# Fitting a minibinder to ubiquitin-conjugating enzyme E2 2

The surface this binder covers on ubiquitin-conjugating enzyme E2 2 includes an exposed helix face, neighboring loops, and a proline-rich stretch leading into an acidic tail. The binder has 68 residues and three helices.

Target sequence: MAERILMNEYKELQKEEWVHVELKDDNIFRWEVALIVLNPTSLYYGGYFKAEMRFPKRYPYEPPEFKFSRPLWHPNIYKDGKLCISILHQPGDDEMSGELASERWSPAQRVESVLLSIISLLDDAEVSSPANVDAGVMLRKQPDEYKRKVKENVETSKRDIPAGFKMPEKAETKPPPKEDLDDDFWCESDEESFGEDSDGDMEFG

Starting binder: GGRRMTNREVIRELERFGAMLAAGASARELRRILKQALYFFENYPQNLYIQYLAREVFEEAARQLRAQ

In silico complex, binder last:
Amino acid sequence: MAERILMNEYKELQKEEWVHVELKDDNIFRWEVALIVLNPTSLYYGGYFKAEMRFPKRYPYEPPEFKFSRPLWHPNIYKDGKLCISILHQPGDDEMSGELASERWSPAQRVESVLLSIISLLDDAEVSSPANVDAGVMLRKQPDEYKRKVKENVETSKRDIPAGFKMPEKAETKPPPKEDLDDDFWCESDEESFGEDSDGDMEFG
Amino acid sequence: GGRRMTNREVIRELERFGAMLAAGASARELRRILKQALYFFENYPQNLYIQYLAREVFEEAARQLRAQ
């Protein structure tokens, strides 16, 4: 069951430009991933951030583990590469911890959603509860030094690009999801039904 | 601040829509979700997570609306 779900997700992710996935030792429960930041306005643009994912036998009922292979200077990343992010937090005995249930792991989550959430976190650090206090303080009080450290991490990450791997150079904008918008969606631009308050002032009394 | 929602605010709203869809939504709610998801998709093109969430929400809302 888990193997079939993971194989399908693995195949779908191989189609994406922002991630490179491989299996460690041909084991579907252990993936080597690399996150490729393609947003040119991101501080992390052009980086190739390798990580390991481990999937439990009960996936997707339990979350995967995610760990960057190299240290990254970031408020939500521990020095060993582990990540503090709510989407991987399993609902448990600490339901009253202040996290919303919609923010935590659920069986409906995908590896794709996890990885994209991590990419989004890189540029939008959660500073209220840092895994790396020094990085959080630096981000707030020494933003230029923070940027310099991140740029060092980006350059170091490029050493992990496999020989012969063709790095994508730009993000392609996906088309909008309008193929499911038949004429029945017809919108909203036809709003003549709003005329009722112009002659519907029956508050004459 | 401006009238533009931050990436974090958009992500939370899209997650809330996902929860509404999982619990079941009326046709009126589905149409509102469709419109909002499309707006987020079109106006936050550089955040791939927002792109992903908005597409997922839109497609599920469309699927539920058609199932009526």
């Amino acid at each position: 069951m888990a193997e079939r779900i993971l194989m399908n997700e693995y195949k779908e992710l191989q189609k994406e430009e922002w991630v490179h996935v491989e299996l460690k030792d041909d084991n579907i429960f252990r993936w080597e991933v690399a996150l490729i930041v393609l947003n040119p306005t991101s501080l992390y643009y052009g980086g190739y951030f390798k990580a390991e994912m481990r999937f439990p036998k009960r996936y997707p009922y339990e979350p995967p583990e995610f760990k960057f292979s190299r240290p990254l200077w970031h408020p939500n990343i521990y020095k060993d590469g582990k990540l503090c992010i709510s989407i991987l937090h399993q609902p448990g005995d600490d339901e009253m911890s202040g996290e919303l249930a919609s923010e935590r792991w659920s069986p409906a989550q995908r590896v794709e959603s996890v990885l994209l959430s991590i990419i989004s976190l890189l540029d939008d650090a959660e500073v209220s509860s840092p895994a790396n206090v020094d990085a959080g303080v630096m981000l707030r009080k020494q933003p230029d030094e923070y940027k310099r450290k991140v740029k060092e991490n980006v350059e170091t990450s490029k050493r992990d690009i496999p020989a012969g791997f063709k790095m994508p150079e730009k993000a392609e904008t996906k088309p909008p999801p309008k193929e499911d918008l038949d004429d029945d969606f017809w919108c909203e631009s036809d709003e003549e039904s709003f005329g009722e308050d112009s002659d519907g002032d029956m508050e004459f009394g | 601040g401006g009238r533009r929602m931050t990436n974090r605010e958009v992500i939370r709203e899209l997650e809330r829509f996902g929860a509404m869809l999982a619990a079941g939504a009326s046709a009126r709610e589905l149409r509102r979700i469709l419109k909002q998801a499309l707006y987020f998709f079109e106006n936050y093109p550089q955040n791939l997570y927002i792109q992903y969430l908005a597409r997922e929400v839109f497609e599920e809302a469309a699927r539920q609306l058609r199932a009526q």

All structures and binding effects described here are inferred by computation, not observed in experiments. Each round mutates the incumbent, the best binder so far, and is judged against it. Residues belong to the binder unless marked as the target's.

## Round 1

Arg8 forms a salt bridge with target Glu126 and hydrogen-bonds to the backbone of target Asp124 and Ala125, while Phe41 rests on target Lys174, Pro175 and Pro176. What follows from Arg8 to Tyr with Phe41 to Leu?

The variant ranks far lower and cannot be placed reliably. Lost charge pairing or a lost ring could each be responsible.

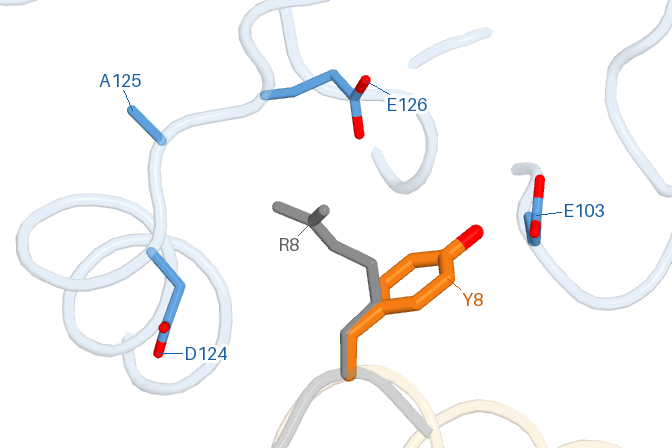
Arg8 to Tyr, overlaid on the earlier pose, with the old side chain gray, the new orange, and target Asp124, Ala125 and Glu126 blue. Only one of the repeated predictions is pictured each time, with dashes for its possible hydrogen bonds; the description keeps to bonds found in a majority of the models.

## Round 2

Glu42 has no stable partner, while Arg66 pairs with target Asp180. How do Glu42 to Ala and Arg66 to Tyr fare?

They are predicted to be very damaging, leaving no dependable pose. Removing a positive charge beside the acidic tail is a plausible cause, though neither mutation is tested alone.

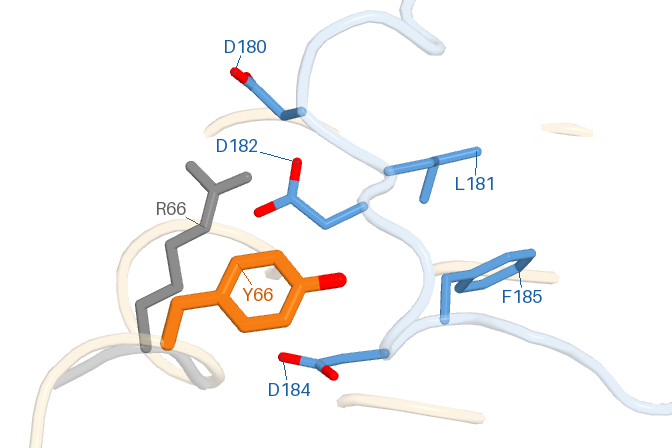
Arg66 to Tyr, overlaid on the earlier pose near target Asp180, Asp182 and Asp184.

## Round 3

Lys35 only grazes target Glu188. Does Lys35 to Ile matter?

The variant is predicted to bind far worse, and its placement is uncertain. So faint a contact explains little, but isoleucine may forfeit broader attraction to the acidic tail or suit the helix less.

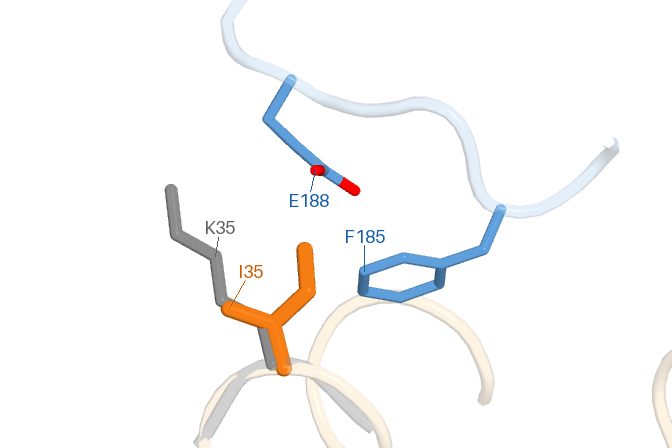
Lys35 to Ile, overlaid on the earlier pose near target Phe185 and Glu188.

## Round 4

Lys35 lies near target Glu188, and Gln46, in a loop, hydrogen-bonds to target Asn39 and Thr41. What of Lys35 to Arg with Gln46 to Tyr?

The pair ranks higher and becomes the incumbent. In a shifted pose, Tyr46 lies against target Asn39 and Pro40, Arg35 brushes target Asp190 and Glu192, and Leu65 reaches target Phe185. Ring packing against proline, with the charge at 35 preserved, may explain the gain.

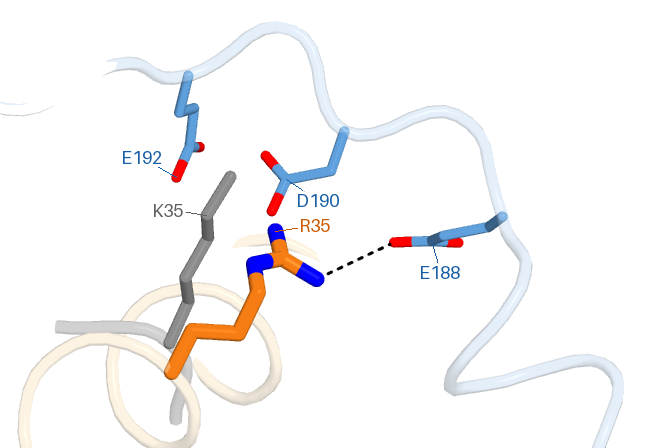
Lys35 to Arg beside target Glu188, Asp190 and Glu192.

## Round 5

Arg31 touches target Phe185 and pairs with target Glu188. Tyr49 covers target Ser113, Leu116, Ser117 and Ser120. What happens with Arg31 to His and Tyr49 to Thr?

They are expected to reduce affinity sharply, and no reliable pose emerges. Threonine is probably too short to cover that helix face, and mostly neutral histidine is a poor salt-bridge partner.

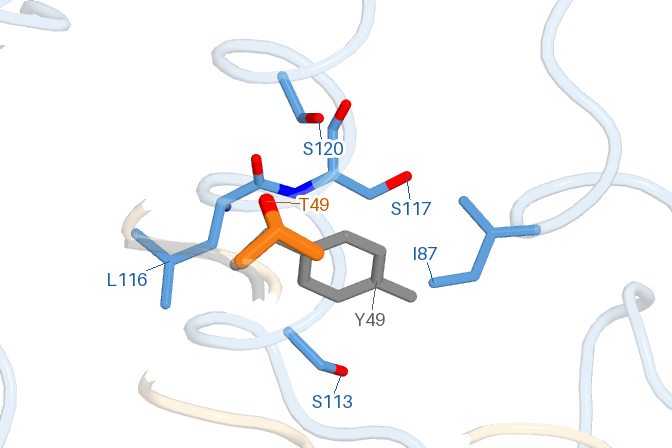
Tyr49 to Thr, overlaid on the earlier pose near target Ser113, Leu116, Ser117 and Ser120.

## Round 6

Phe41 now sits on target Pro175, Pro176 and Pro177. What does Phe41 to Tyr do?

This single mutation is predicted to be advantageous and is kept. Tyr41 still meets target Pro176 and Pro177 and adds hydrogen bonds to the backbone of target Lys174 and Pro175. Its hydroxyl probably helps because proline-rich stretches leave backbone carbonyls available.

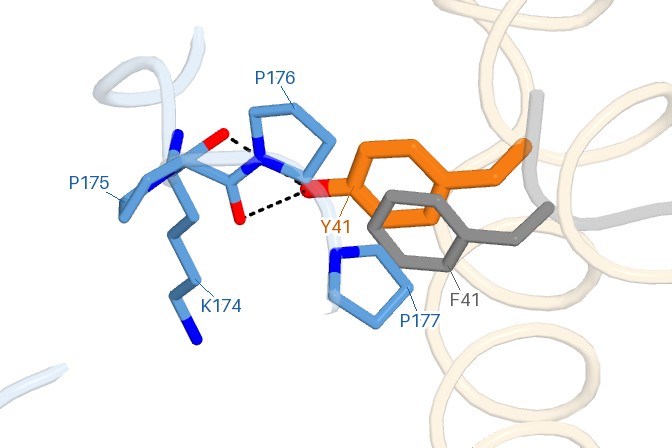
Phe41 to Tyr along target Lys174 through Pro177.

## Round 7

Leu48 nestles among target Trp18, Leu116 and Ala171, and Phe58 lines target Pro177, Lys178 and Glu179. How do Leu48 to Ile and Phe58 to Val compare?

The variant ranks far lower, without a trustworthy pose. Both replacements branch close to the backbone, which may disturb helix 3 and its fit.

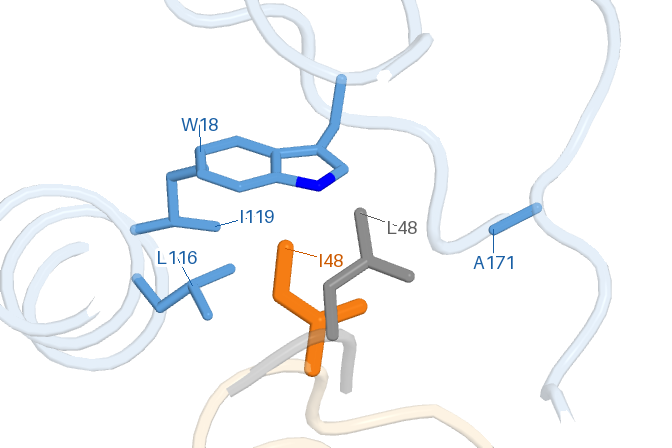
Leu48 to Ile among target Trp18, Leu116 and Ala171.

## Round 8

Tyr49 spans the target helix from Ser113 to Ser120, and Phe58 follows target Pro177 through Glu179. What about Tyr49 to Leu with Phe58 to Tyr?

Binding is predicted to be far worse. Tyr58 keeps its partners, but Leu49 misses target Ser113, the pose moves, and Asn7 and Asn47 lose hydrogen bonds to target Asp124 and Ser120, respectively. This suggests, without proving, that position 49 needs a broad ring.

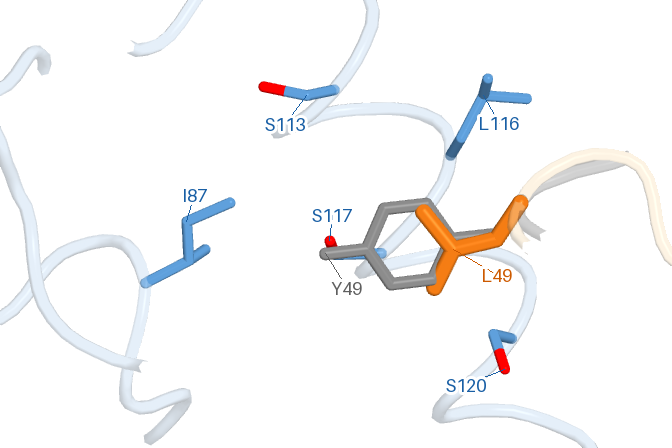
Tyr49 to Leu facing target Ser113, Leu116, Ser117 and Ser120.

## Round 9

Gly1 and Gly2 make no lasting contact. Do Gly1 to Arg and Gly2 to Asn change anything?

They are predicted to be tolerated, ranking about level, so the incumbent stays. Neither new residue engages the target, which likely explains the indifference.

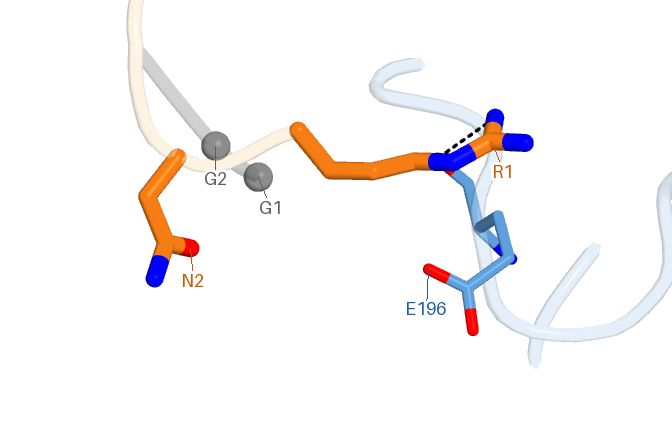
Gly1 to Arg and Gly2 to Asn, with target Glu196 and the old binder overlaid on the new pose.

## Round 10

Tyr39 lightly brushes target Glu203. What is the effect of Tyr39 to Phe?

Predicted binding is essentially unchanged, and the mutation is not kept. Phe39 has no steady partner, while a shifted pose pairs Arg28 with target Asp201. This hydroxyl appears dispensable.

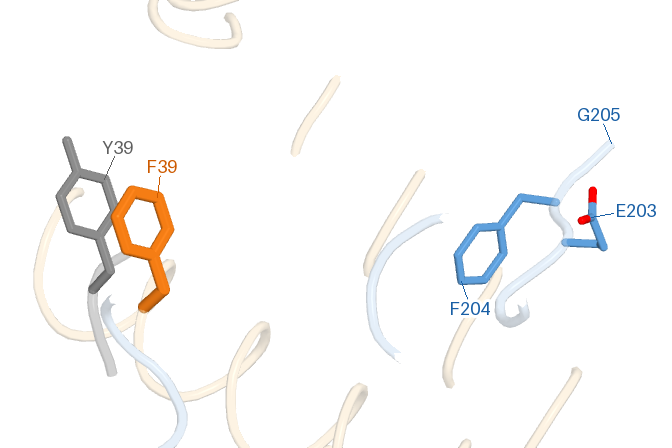
Tyr39 to Phe with target Glu203, Phe204 and Gly205.

## Round 11

Tyr41 holds target Lys174 through Pro177, and Tyr52 covers target Glu112, Ser113 and Leu116. Where do Tyr41 to Leu and Tyr52 to Arg lead?

They are predicted to be highly damaging. The pose shifts, and Leu41 retains only target Pro177. Arg52 gains a salt bridge to target Glu112 but leaves target Ser113. The new charge pair apparently cannot offset the lost packing and hydrogen bonds.

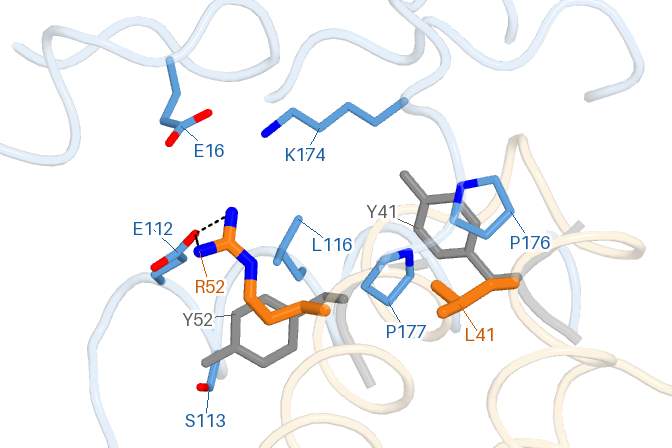
Tyr52 to Arg and Tyr41 to Leu near target Glu112, Leu116 and Pro177.

## Round 12

Glu13 lacks a regular partner, while Tyr46 lies on target Asn39, Pro40 and Thr41. How do Glu13 to Lys and Tyr46 to Trp perform?

The variant ranks lower. Lys13 skims target Asp201 and Met202, and Trp46 loses target Thr41. The bulkier ring may fit this loop less well, although the charge reversal could contribute.

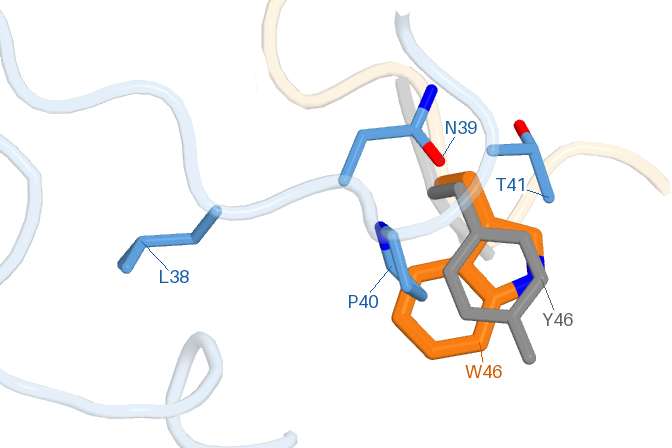
Tyr46 to Trp beside target Asn39, Pro40 and Thr41.

## Round 13

Arg28 has no persistent contact, and Arg31 now just reaches target Phe185 and Asp190. What comes of Arg28 to Met and Arg31 to Leu?

They are expected to reduce affinity. Met28 grazes target Asp190, Leu31 finds no steady partner, and Arg8 loses its hydrogen bond to target Ala125. Less positive charge near the acidic tail may be the cost.

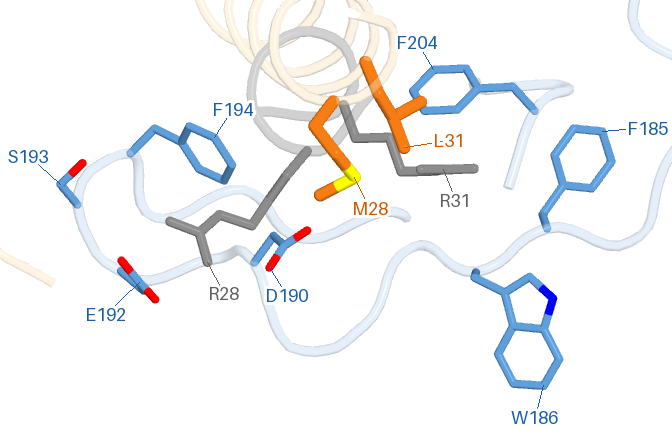
Arg31 to Leu and Arg28 to Met with target Phe185, Asp190 and Glu192.

## Round 14

Glu15 sits near the similarly charged target Glu103, and Arg16 has no settled contact. What do Glu15 to Lys and Arg16 to Lys bring?

They are expected to enhance affinity, and both carry forward. Lys15 meets target Ser102 and Glu103, while Lys16 and Arg12 settle against target Leu100. Relief of repulsion is a likely reason, though the two mutations' shares are unknown.

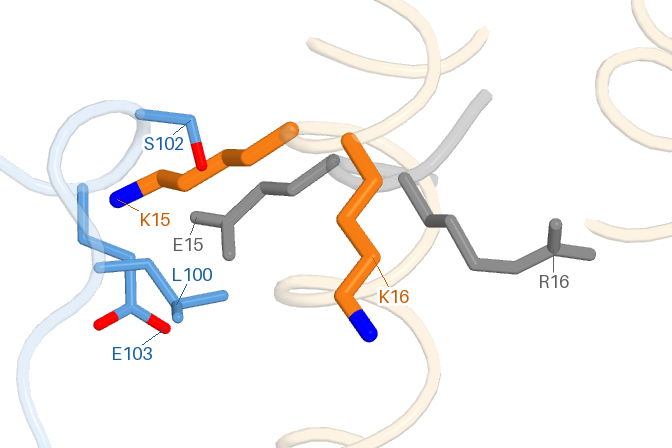
Glu15 to Lys and Arg16 to Lys beside target Leu100, Ser102 and Glu103.

## Round 15

Leu48 contacts target Trp18, Leu116 and Ala171, while Phe58 touches target Pro177 through Glu179 and Trp186. How do Leu48 to Trp and Phe58 to His rank?

They rank far lower. Trp48 trades target Leu116 for target Leu38, and His58 keeps only target Pro177. Crowding at 48, reduced packing at 58, or both may be responsible.

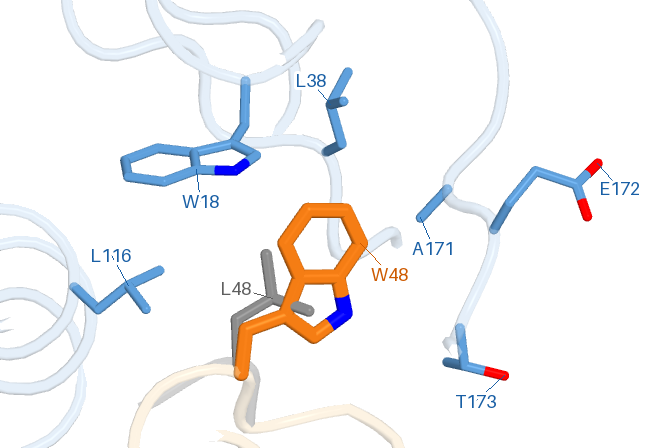
Leu48 to Trp among target Trp18, Leu38, Leu116 and Ala171.

## Round 16

Tyr41 engages target Lys174 through Pro177, and Phe58 covers target Pro177 through Glu179 and Trp186. What results from Tyr41 to Lys with Phe58 to Tyr?

The pair is predicted to be tolerated, ranking about equal, and the incumbent remains. Yet the pose shifts, neither new residue holds a steady contact, and Leu38 and Arg55 leave the target's prolines. Tyr46 gains target Thr173, but the contacts do not readily explain the tie.

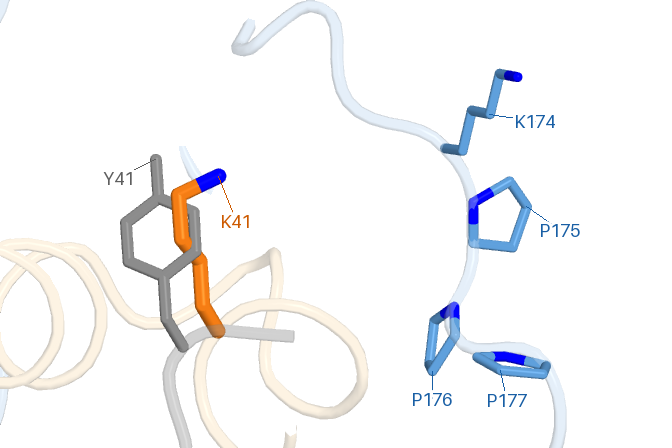
Tyr41 to Lys with target Lys174 through Pro177.

## The resulting design and what the target wants

The best design is that of round 14, carrying Glu15 to Lys, Arg16 to Lys, Lys35 to Arg, Phe41 to Tyr and Gln46 to Tyr. It is predicted to bind far better than the start, with a confidently modelled interface.

Final binder: GGRRMTNREVIRELKKFGAMLAAGASARELRRILRQALYFYENYPYNLYIQYLAREVFEEAARQLRAQ

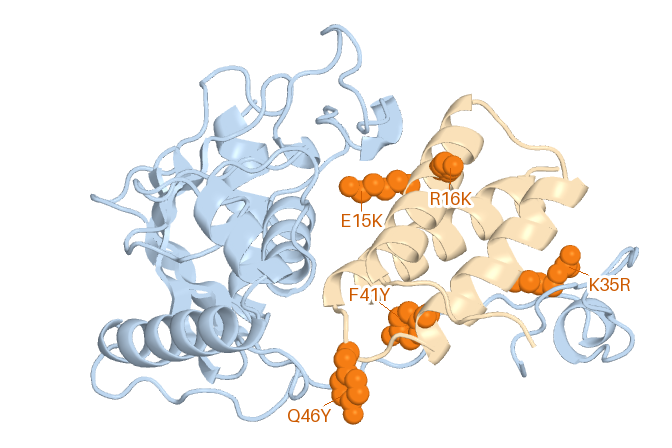
The final complex, with the target pale blue, the binder pale orange and side chains that differ from the start as orange spheres.

The predictions favor Leu48, Tyr49 and Tyr52 around target Leu116, Asn47 bonded to target Ser120, and Tyr46 against target Pro40. Along the target's prolines they favor Tyr41 over phenylalanine, supported by Arg55 and Phe58, although one shifted pose does about as well without these contacts.

They also favor positive side chains facing acidic patches: Arg8 by target Glu126, Arg12 and Lys15 by target Glu103, and Arg31, Arg35 and Arg66 along the tail. They argue against removing those charges, replacing the rings at 49 and 52, enlarging 46 or 48, or placing beta-branched residues on helix 3's binding face. Most mutations come in pairs, so these preferences are firmest at 35 and 41, where single mutations support them.